Side-chain substitutions in a minibinder against a bacterial DUF1491 family protein

The site on this bacterial DUF1491 family protein asks a binder to cover nonpolar side chains while accommodating the charges beside them. Its strands and loops place isoleucine, methionine and leucine among aspartates, and an adjoining helix presents a tyrosine among arginines. Every structure here is computed, and all binding outcomes are inferred from those models without measurement.

Target sequence: MDDRLPAHVWIEAEISKCQAKGLSVYYINKGSLTGGTLLLKINGLGNGFRILTQIRDLDGNLSWMDALGEGDLEEREIDRYISRSIERDPDIWAIEIEDKTLKNPFEENKGDEYE

Starting binder: QNEELYKIFIALADLANEVKESGDEELEELLKLIFSLYRAIAKGRKVSKKTFTKILYRIFRAYNEADLEGDDEFMKIFEIMMRLLREIYKLQQ

Backbone model:
């Protein structure tokens, strides 16, 4: 998440970059216009699933983490986690990305902007 | 500073009572790790950022699993654990 921009602006920009690369991206929940954390569901289209969340590291920077660990995650577990997260805090953003590689494209897009 | 160490110790002691009542092995193990880091810092020893980071991420994963299970009491305990861990790390800096 880019702290210099309102959340909706930064997220739309990242989605546009993913779409330009040919990735399908869908909103599961639209959160706070100015803030809120972001959950990424990666649908591997038969290659498995990931659920990514953000955590502030010890230096205060946002980093990505697999929320429920690695391994054989079922889609229903991920969908339940996302639903409960939204119930607890409706201000969060939740996005599904379809990508057979299971990579986090928001990390890749972010790296392309900064050198 | 001795005042900051004392505040953290009191918070850890309060948390220890709650964790003991839970009887949960993972909570007890994580609390022991945090106390170990506290004691090292209190003695003036340095602990690597990597070690703190591994413990922080382990607690955060446990927090997420508690969230999936709807276990609000455990989520609160893990939030307190993460806050104290960050405070202990800050004292080393």
């Amino acid at each position: 998440m880019d702290d210099r921009l309102p959340a909706h602006v930064w997220i739309e920009a990242e989605i546009s970059k993913c779409q330009a690369k040919g990735l399908s991206v869908y909103y599961i929940n639209k959160g706070s216009l100015t803030g809120g954390t972001l959950l990424l569901k990666i649908n591997g289209l038969g290659n498995g699933f990931r659920i990514l969340t953000q955590i502030r590291d010890l230096d205060g920077n946002l980093s990505w983490m697999d929320a429920l660990g690695e391994g054989d995650l079922e889609e229903r577990e991920i969908d339940r986690y996302i639903s409960r997260s939204i119930e607890r805090d409706p201000d969060i953003w939740a996005i599904e990305i379809e990508d057979k590689t299971l990579k986090n494209p928001f990390e890749e897009n972010k790296g392309d902007e900064y050198e | 500073q001795n005042e900051e160490l004392y505040k953290i110790f009191i918070a850890l002691a309060d948390l220890a009572n709650e964790v003991k009542e839970s009887g949960d092995e993972e909570l007890e193990e994580l609390l022991k790790l945090i106390f170990s880091l506290y004691r090292a810092i209190a003695k003036g020893r340095k602990v690597s950022k990597k070690t703190f980071t591994k413990i922080l991420y382990r607690i955060f994963r446990a927090y997420n699993e508690a969230d999936l299970e709807g276990d609000d009491e455990f989520m609160k305990i893990f939030e307190i654990m993460m806050r104290l861990l960050r405070e202990i790390y800050k004292l080393q800096q």

The 93-residue binder meets the site with helices 3 and 4. Substitutions always refer to the binder, and each variant is compared with its parent, the best design so far.

1. The first variant combines L56Q, R61N, L68E and R86K. In the parent, Leu56 contacts target Ile55 and Leu58; Arg61, target Met65, Leu68 and Gly69; Leu68, target Leu68, Arg80 and Tyr81; and Arg86, the backbone of target Arg56 and Asp57. Predicted affinity decreases sharply, and no reliable binding geometry emerges. Replacing two interface leucines with polar residues is a plausible cause.

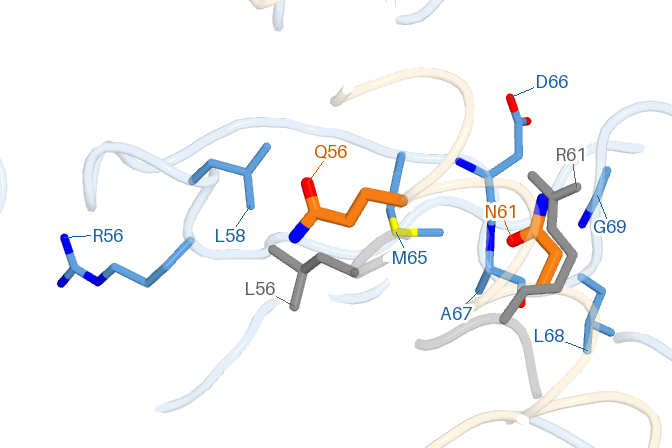
R61N and L56Q, with old side chains in gray and new ones in orange, near target residues including Leu58, Met65 and Leu68 in blue. These views use one predicted model apiece and draw its polar contacts as dashes; the text counts only contacts that most of the models share.

2. M75A shortens a helix 4 methionine that rests against target Arg88. Predicted affinity increases, and this variant becomes the parent. Ala75 makes no lasting contact, but binder Asp67 gains a backbone hydrogen bond with target Arg88, and binder Leu68 reaches target Arg84. Hydrogen bonds to target Ser63 and Tyr81 disappear. Removing bulk may let the binder settle against the target helix.

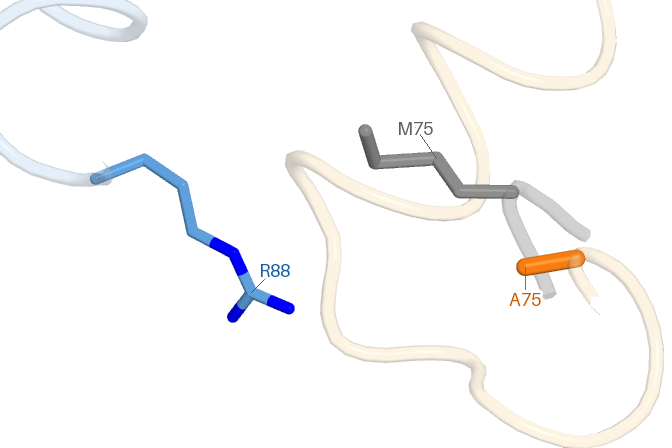
M75A beside target Arg88.

3. Y57M and R86V replace a tyrosine lying on target Ile55, Met65 and Tyr114 and the arginine that hydrogen-bonds to the target backbone. The pair is expected to reduce affinity. Met57 retains only target Met65, and Val86 grazes target Leu58. The combined loss of packing and hydrogen bonds may outweigh small gains elsewhere.

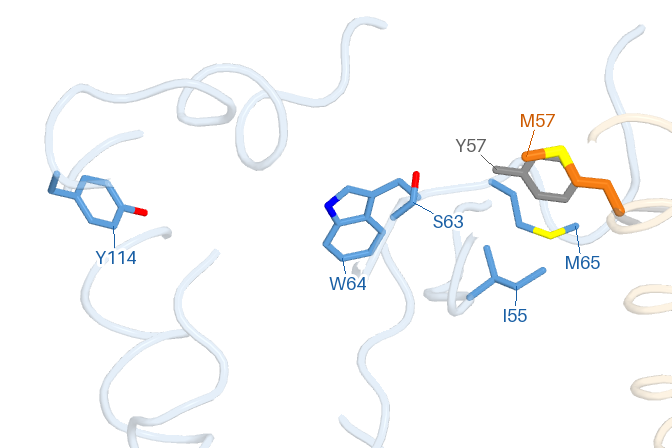
Y57M near target Ile55, Met65 and Tyr114.

4. T53A alters a threonine at the edge of target Leu58, while L68T replaces the leucine against target Tyr81, Arg84 and Arg88. Binding is predicted to weaken. Thr68 meets target Leu68 and Tyr81 and makes a backbone hydrogen bond with Arg84, but its short side chain probably covers the target helix less well.

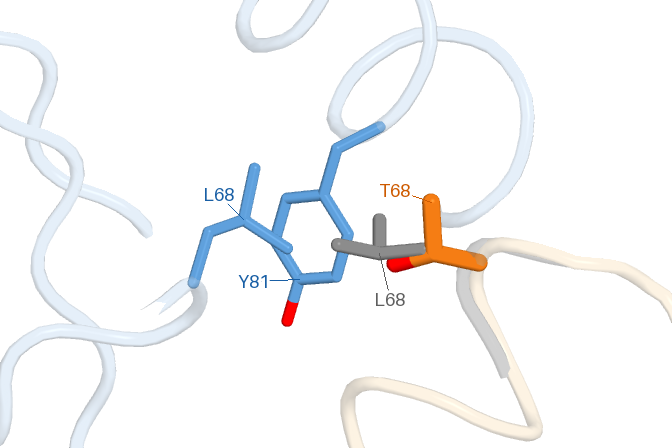
L68T near target Leu68 and Tyr81, with the old binder superimposed on the new pose.

5. K50N changes a lysine with no stable partner, and L56I changes the leucine on target Ile55 and Leu58. Predicted affinity decreases. Ile56 only brushes those residues, suggesting that branching near the backbone fits this spot poorly, although the two substitutions are not separated.

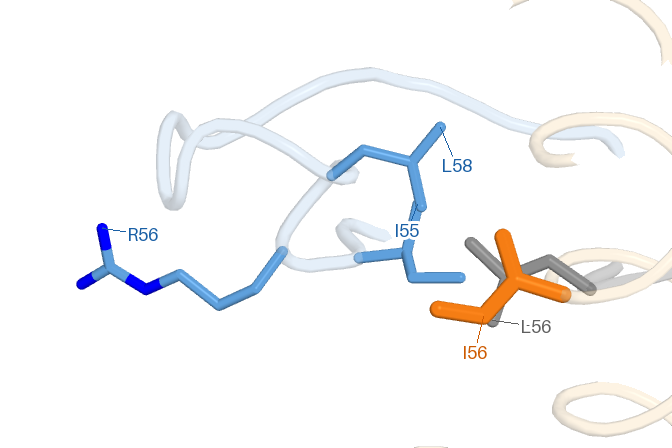
L56I beside target Ile55, Arg56 and Leu58.

6. F52M and F60Y replace two phenylalanines, the first on target Leu58 and the second on target Ile55 and Met65. Together they are expected to enhance affinity, and both are carried forward. Tyr60 preserves the ring's contacts, whereas Met52 hardly reaches target Leu58. The benefit may be indirect: binder Lys49 gains a salt bridge to target Asp57, and the hydrogen bonds to target Ser63 and Tyr81 return.

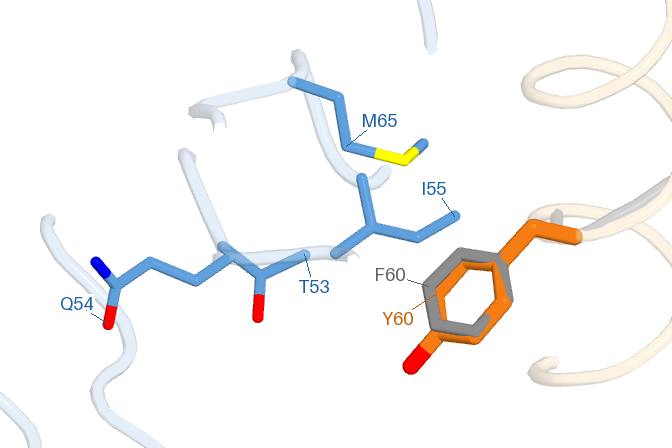
F60Y near target Thr53, Ile55 and Met65.

7. N64W replaces an asparagine hydrogen-bonded to target Tyr81, and L68E replaces the leucine on target Tyr81, Arg84 and Arg88. A large decrease in predicted affinity follows. Both new side chains make only glancing contacts, so the nearby target arginines apparently do not compensate for lost packing by pairing with the glutamate.

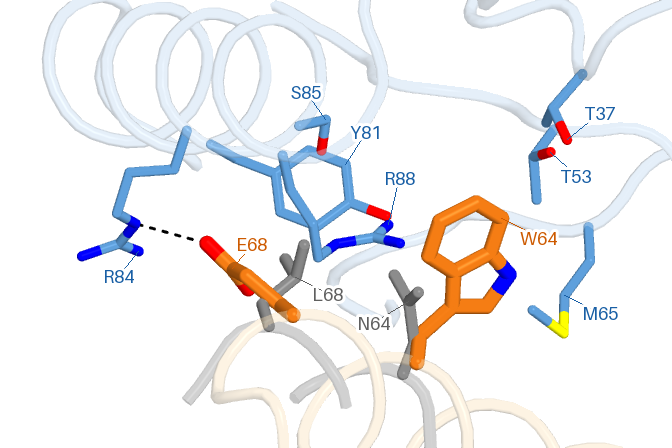
L68E and N64W near target Met65, Tyr81 and Arg84.

8. Y60F, R61L, N64V and L68F alter the helix 3 face that spans target Ile55, the segment from Met65 to Gly69, and Tyr81, Arg84 and Arg88. Binding is predicted to weaken greatly, and the binder cannot be placed reliably. Lost side-chain hydrogen bonds and altered shape may both contribute.

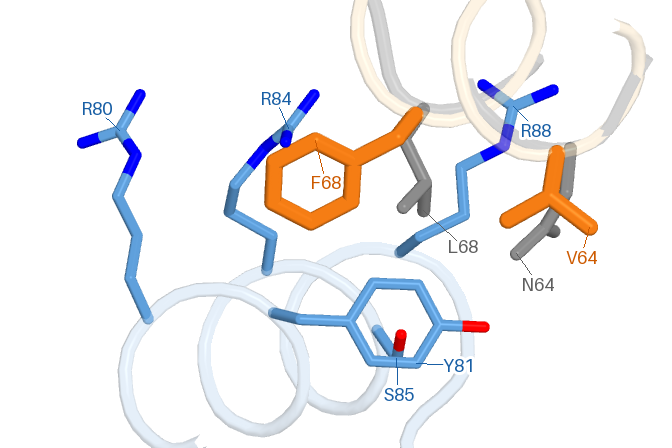
L68F and N64V, superimposed on the earlier design's pose, near target Tyr81, Arg84 and Arg88.

9. K76D reverses the charge of a helix 4 lysine that has no persistent target contact. Predicted affinity is essentially unchanged, and the parent is retained. Asp76 also finds no partner, which probably explains the indifference.

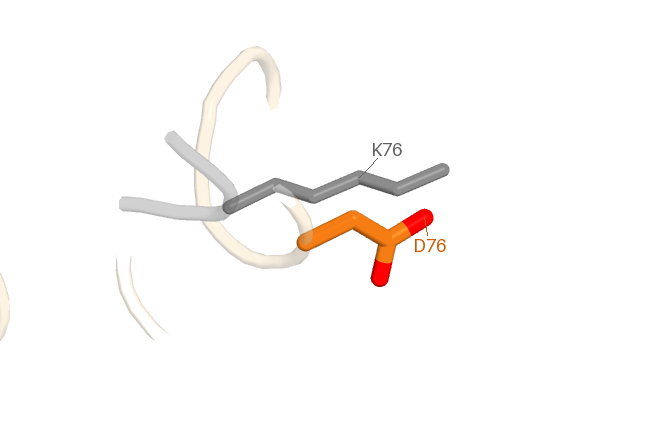
K76D, with no target residue close enough to be drawn.

10. T53S changes the threonine grazing target Leu58, and R86H changes the arginine bonded to the backbone of target Arg56 and Asp57. This combination is expected to reduce affinity. His86 contacts target Leu58 but keeps only the bond to Asp57, while binder Arg61 loses its bond to the backbone of target Asp66. Poorer hydrogen bonding may be responsible.

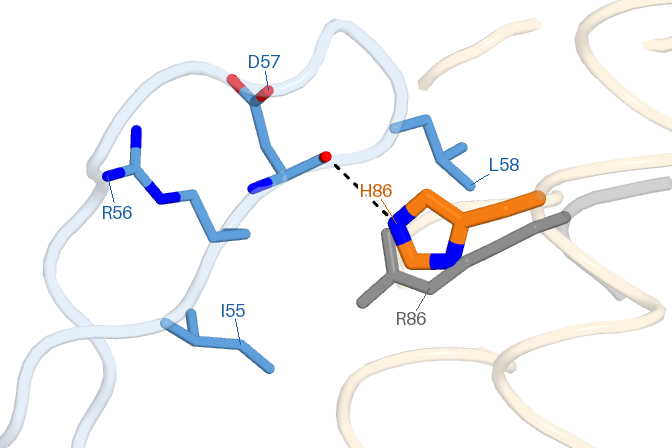
R86H beside target Arg56, Asp57 and Leu58.

11. M52I replaces the methionine that lightly touches target Leu58. Predicted affinity holds steady, and the substitution is not kept. Ile52 sits more fully against that leucine, a gain possibly offset by losses that include the salt bridge from binder Lys49 to target Asp57.

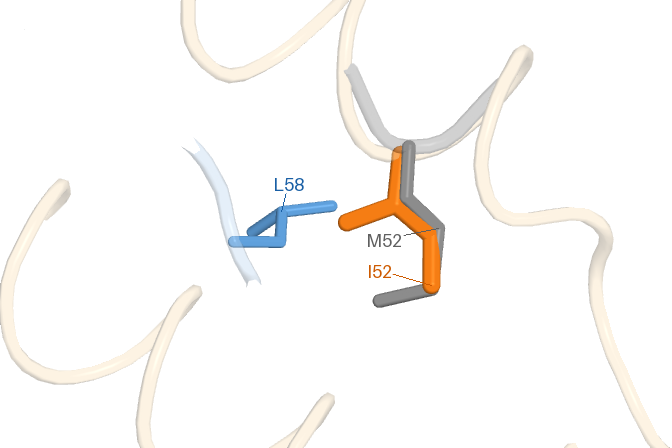
M52I beside target Leu58.

12. K49M, D67E, E69K and R86F come together. In the parent, Lys49 pairs with target Asp57 and Asp59, Asp67 with target Arg88, and Glu69 with target Arg84, while Arg86 bonds to the target backbone. Predicted affinity decreases markedly. Glu67 keeps its salt bridge, but Met49 and Phe86 offer only packing around target Leu58, and Lys69 brings positive charge near target Arg84. The lost polar interactions are a likely cause.

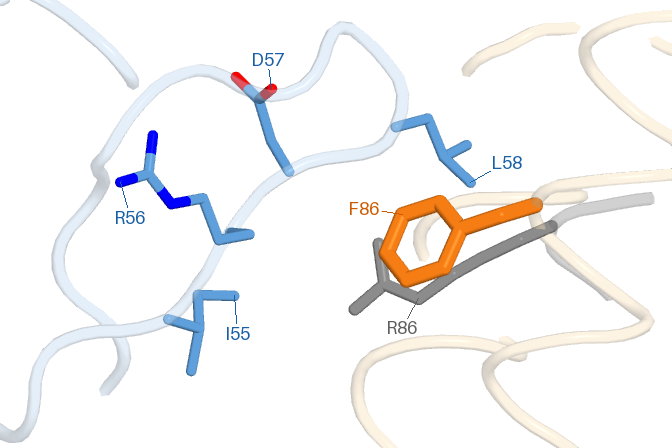
R86F near target Arg56, Asp57 and Leu58.

13. L68W alone enlarges the residue lying against target Tyr81, Arg84 and Arg88. It is predicted to weaken binding severely. Trp68 retains only target Arg84, and distant contacts with target Ile55, Asp57 and Ser63 are lost, suggesting that the bulky indole displaces helix 3.

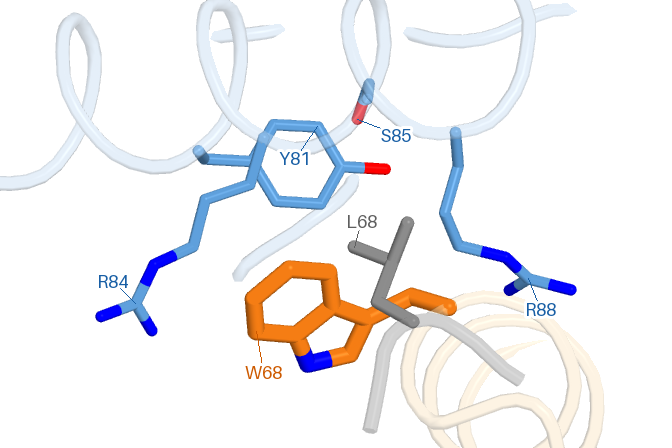
L68W near target Tyr81, Arg84, Ser85 and Arg88.

14. Y57K replaces the tyrosine that covers target Ile55 and Met65 and bonds to Ser63, while E69K replaces the glutamate paired with target Arg84. Predicted affinity decreases. Lys57 keeps only target Met65, and Lys69 scarcely meets target Arg84. Reduced coverage of the strands, perhaps with the lost salt bridge, could account for this.

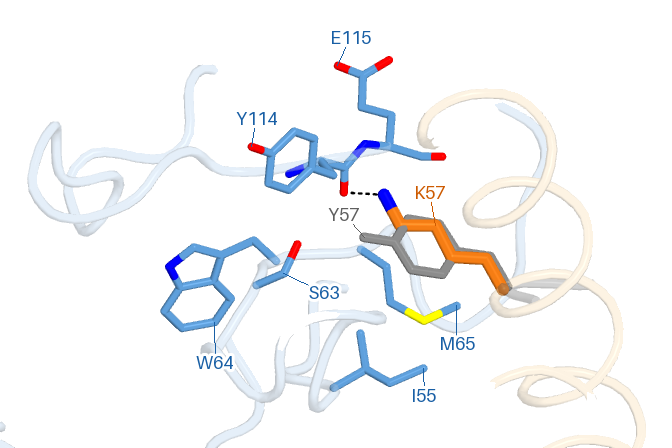
Y57K near target Ile55, Ser63 and Met65.

15. E26K, R61Y, D67I and R86V are combined. In the parent, Glu26 has no steady partner, Arg61 lies along target Met65 to Gly69, Asp67 pairs with target Arg88, and Arg86 bonds to the target backbone. The set is predicted to strengthen binding and becomes the parent. Ile67 lies against target Tyr81, Arg84 and Ser85, Tyr61 rests on target Met65, Val86 skims target Leu58, and Lys26 stays free. Binder Tyr60 and Asn64 gain hydrogen bonds to the backbone of target Arg56 and Ala67, respectively. These bonds and the new packing may outweigh the lost polar contacts, but no single substitution can be credited.

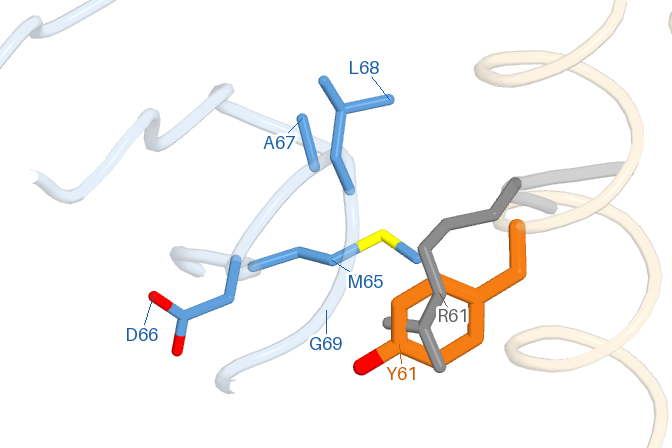
R61Y beside target residues Met65 through Gly69.

16. E69K changes a glutamate that now makes a backbone hydrogen bond with target Arg84, without a salt bridge. Predicted affinity stays about the same, so the parent stands. Lys69 only brushes that arginine, suggesting that the contact matters little in this background.

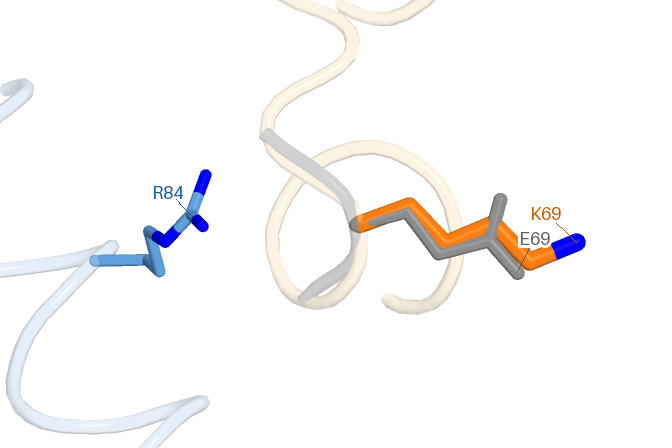
E69K beside target Arg84.

17. Y57M replaces the tyrosine on target Ile55 and Met65. No appreciable change in affinity is expected, and the tyrosine is retained. Unlike in variant 3, Met57 reaches both residues, so nonpolar coverage appears sufficient here without a ring.

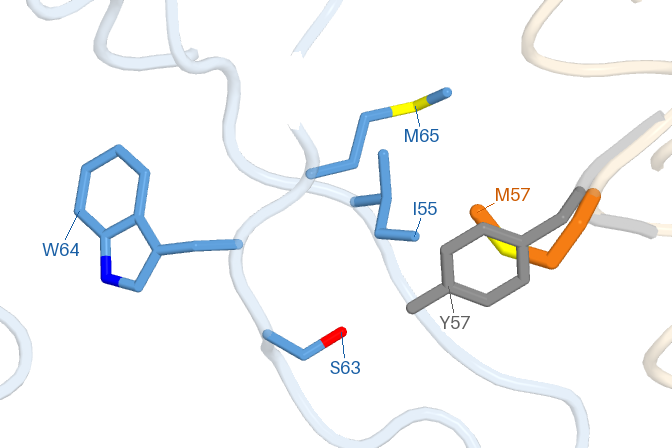
Y57M near target Ile55, Ser63 and Met65.

18. Y57M and E69K together alter the contacts with target Ile55, Met65 and Arg84. Predicted affinity is again level with the parent, and neither is adopted. Met57 preserves the packing, and Lys69 keeps the backbone hydrogen bond, which presumably needs no particular side chain.

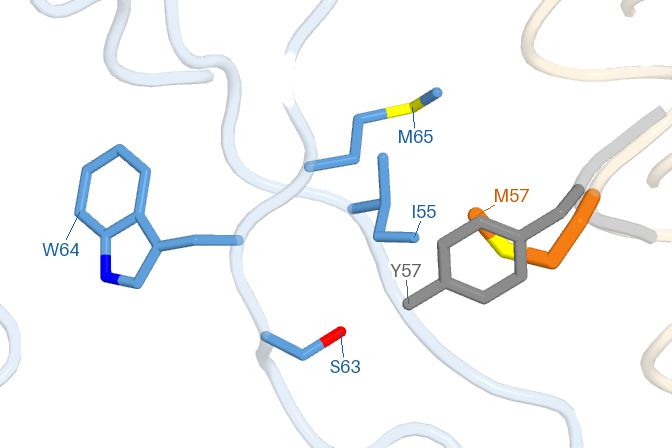
Y57M with target Ile55, Ser63, Trp64 and Met65.

19. K76D and R83D change a lysine that grazes target Arg88 and an arginine with no lasting contact. The pair leaves predicted affinity much the same and is not carried forward. Asp76 forms a salt bridge with target Arg88, while Asp83 remains unpaired. The contacts do not explain why the added bridge brings no benefit.

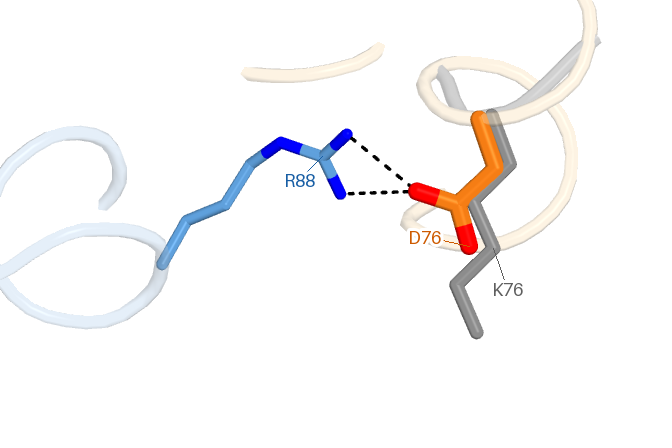
K76D beside target Arg88.

The best design is variant 15, which carries E26K, F52M, F60Y, R61Y, D67I, M75A and R86V. Its interface is modelled with confidence, and its predicted affinity is far above that of the starting binder.

Final binder: QNEELYKIFIALADLANEVKESGDEKLEELLKLIFSLYRAIAKGRKVSKKTMTKILYRIYYAYNEAILEGDDEFAKIFEIMMRLLVEIYKLQQ

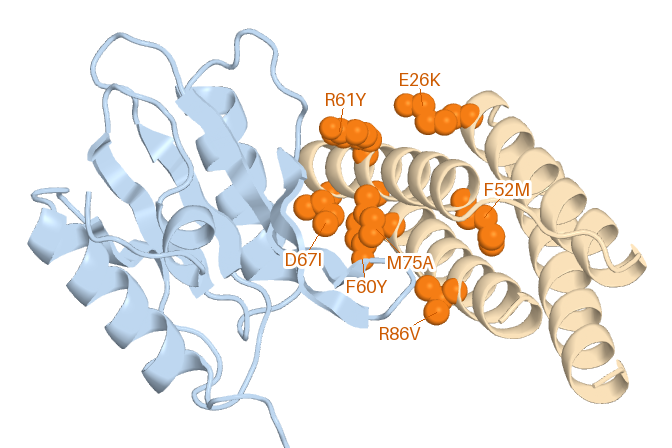
The final complex, with the target in pale blue, the binder in pale orange and side chains that differ from the start as orange spheres.

The predictions favor a closely fitted, largely nonpolar face on binder helix 3. Leucine at position 56 covers target Leu58, while tyrosine or methionine at 57 and tyrosines at 60 and 61 together cover target Ile55 and Met65. Asparagine at 64 supplies hydrogen bonds to target Ala67 and Tyr81. Medium-sized aliphatic residues at 67 and 68 suit the target helix around Tyr81, with a small residue at 75. At the margins, binder Lys49 and Tyr89 engage target Asp59, and binder Asp72 and Glu79 pair with target Arg88, although an additional acid there adds no predicted affinity.

The clearest thing to avoid is tryptophan at binder position 68. On the weaker evidence of combined substitutions, the predictions also disfavor phenylalanine or polar residues there, replacing binder Leu56 or Asn64, lysine at 57, and removing several peripheral polar contacts in exchange for packing around target Leu58.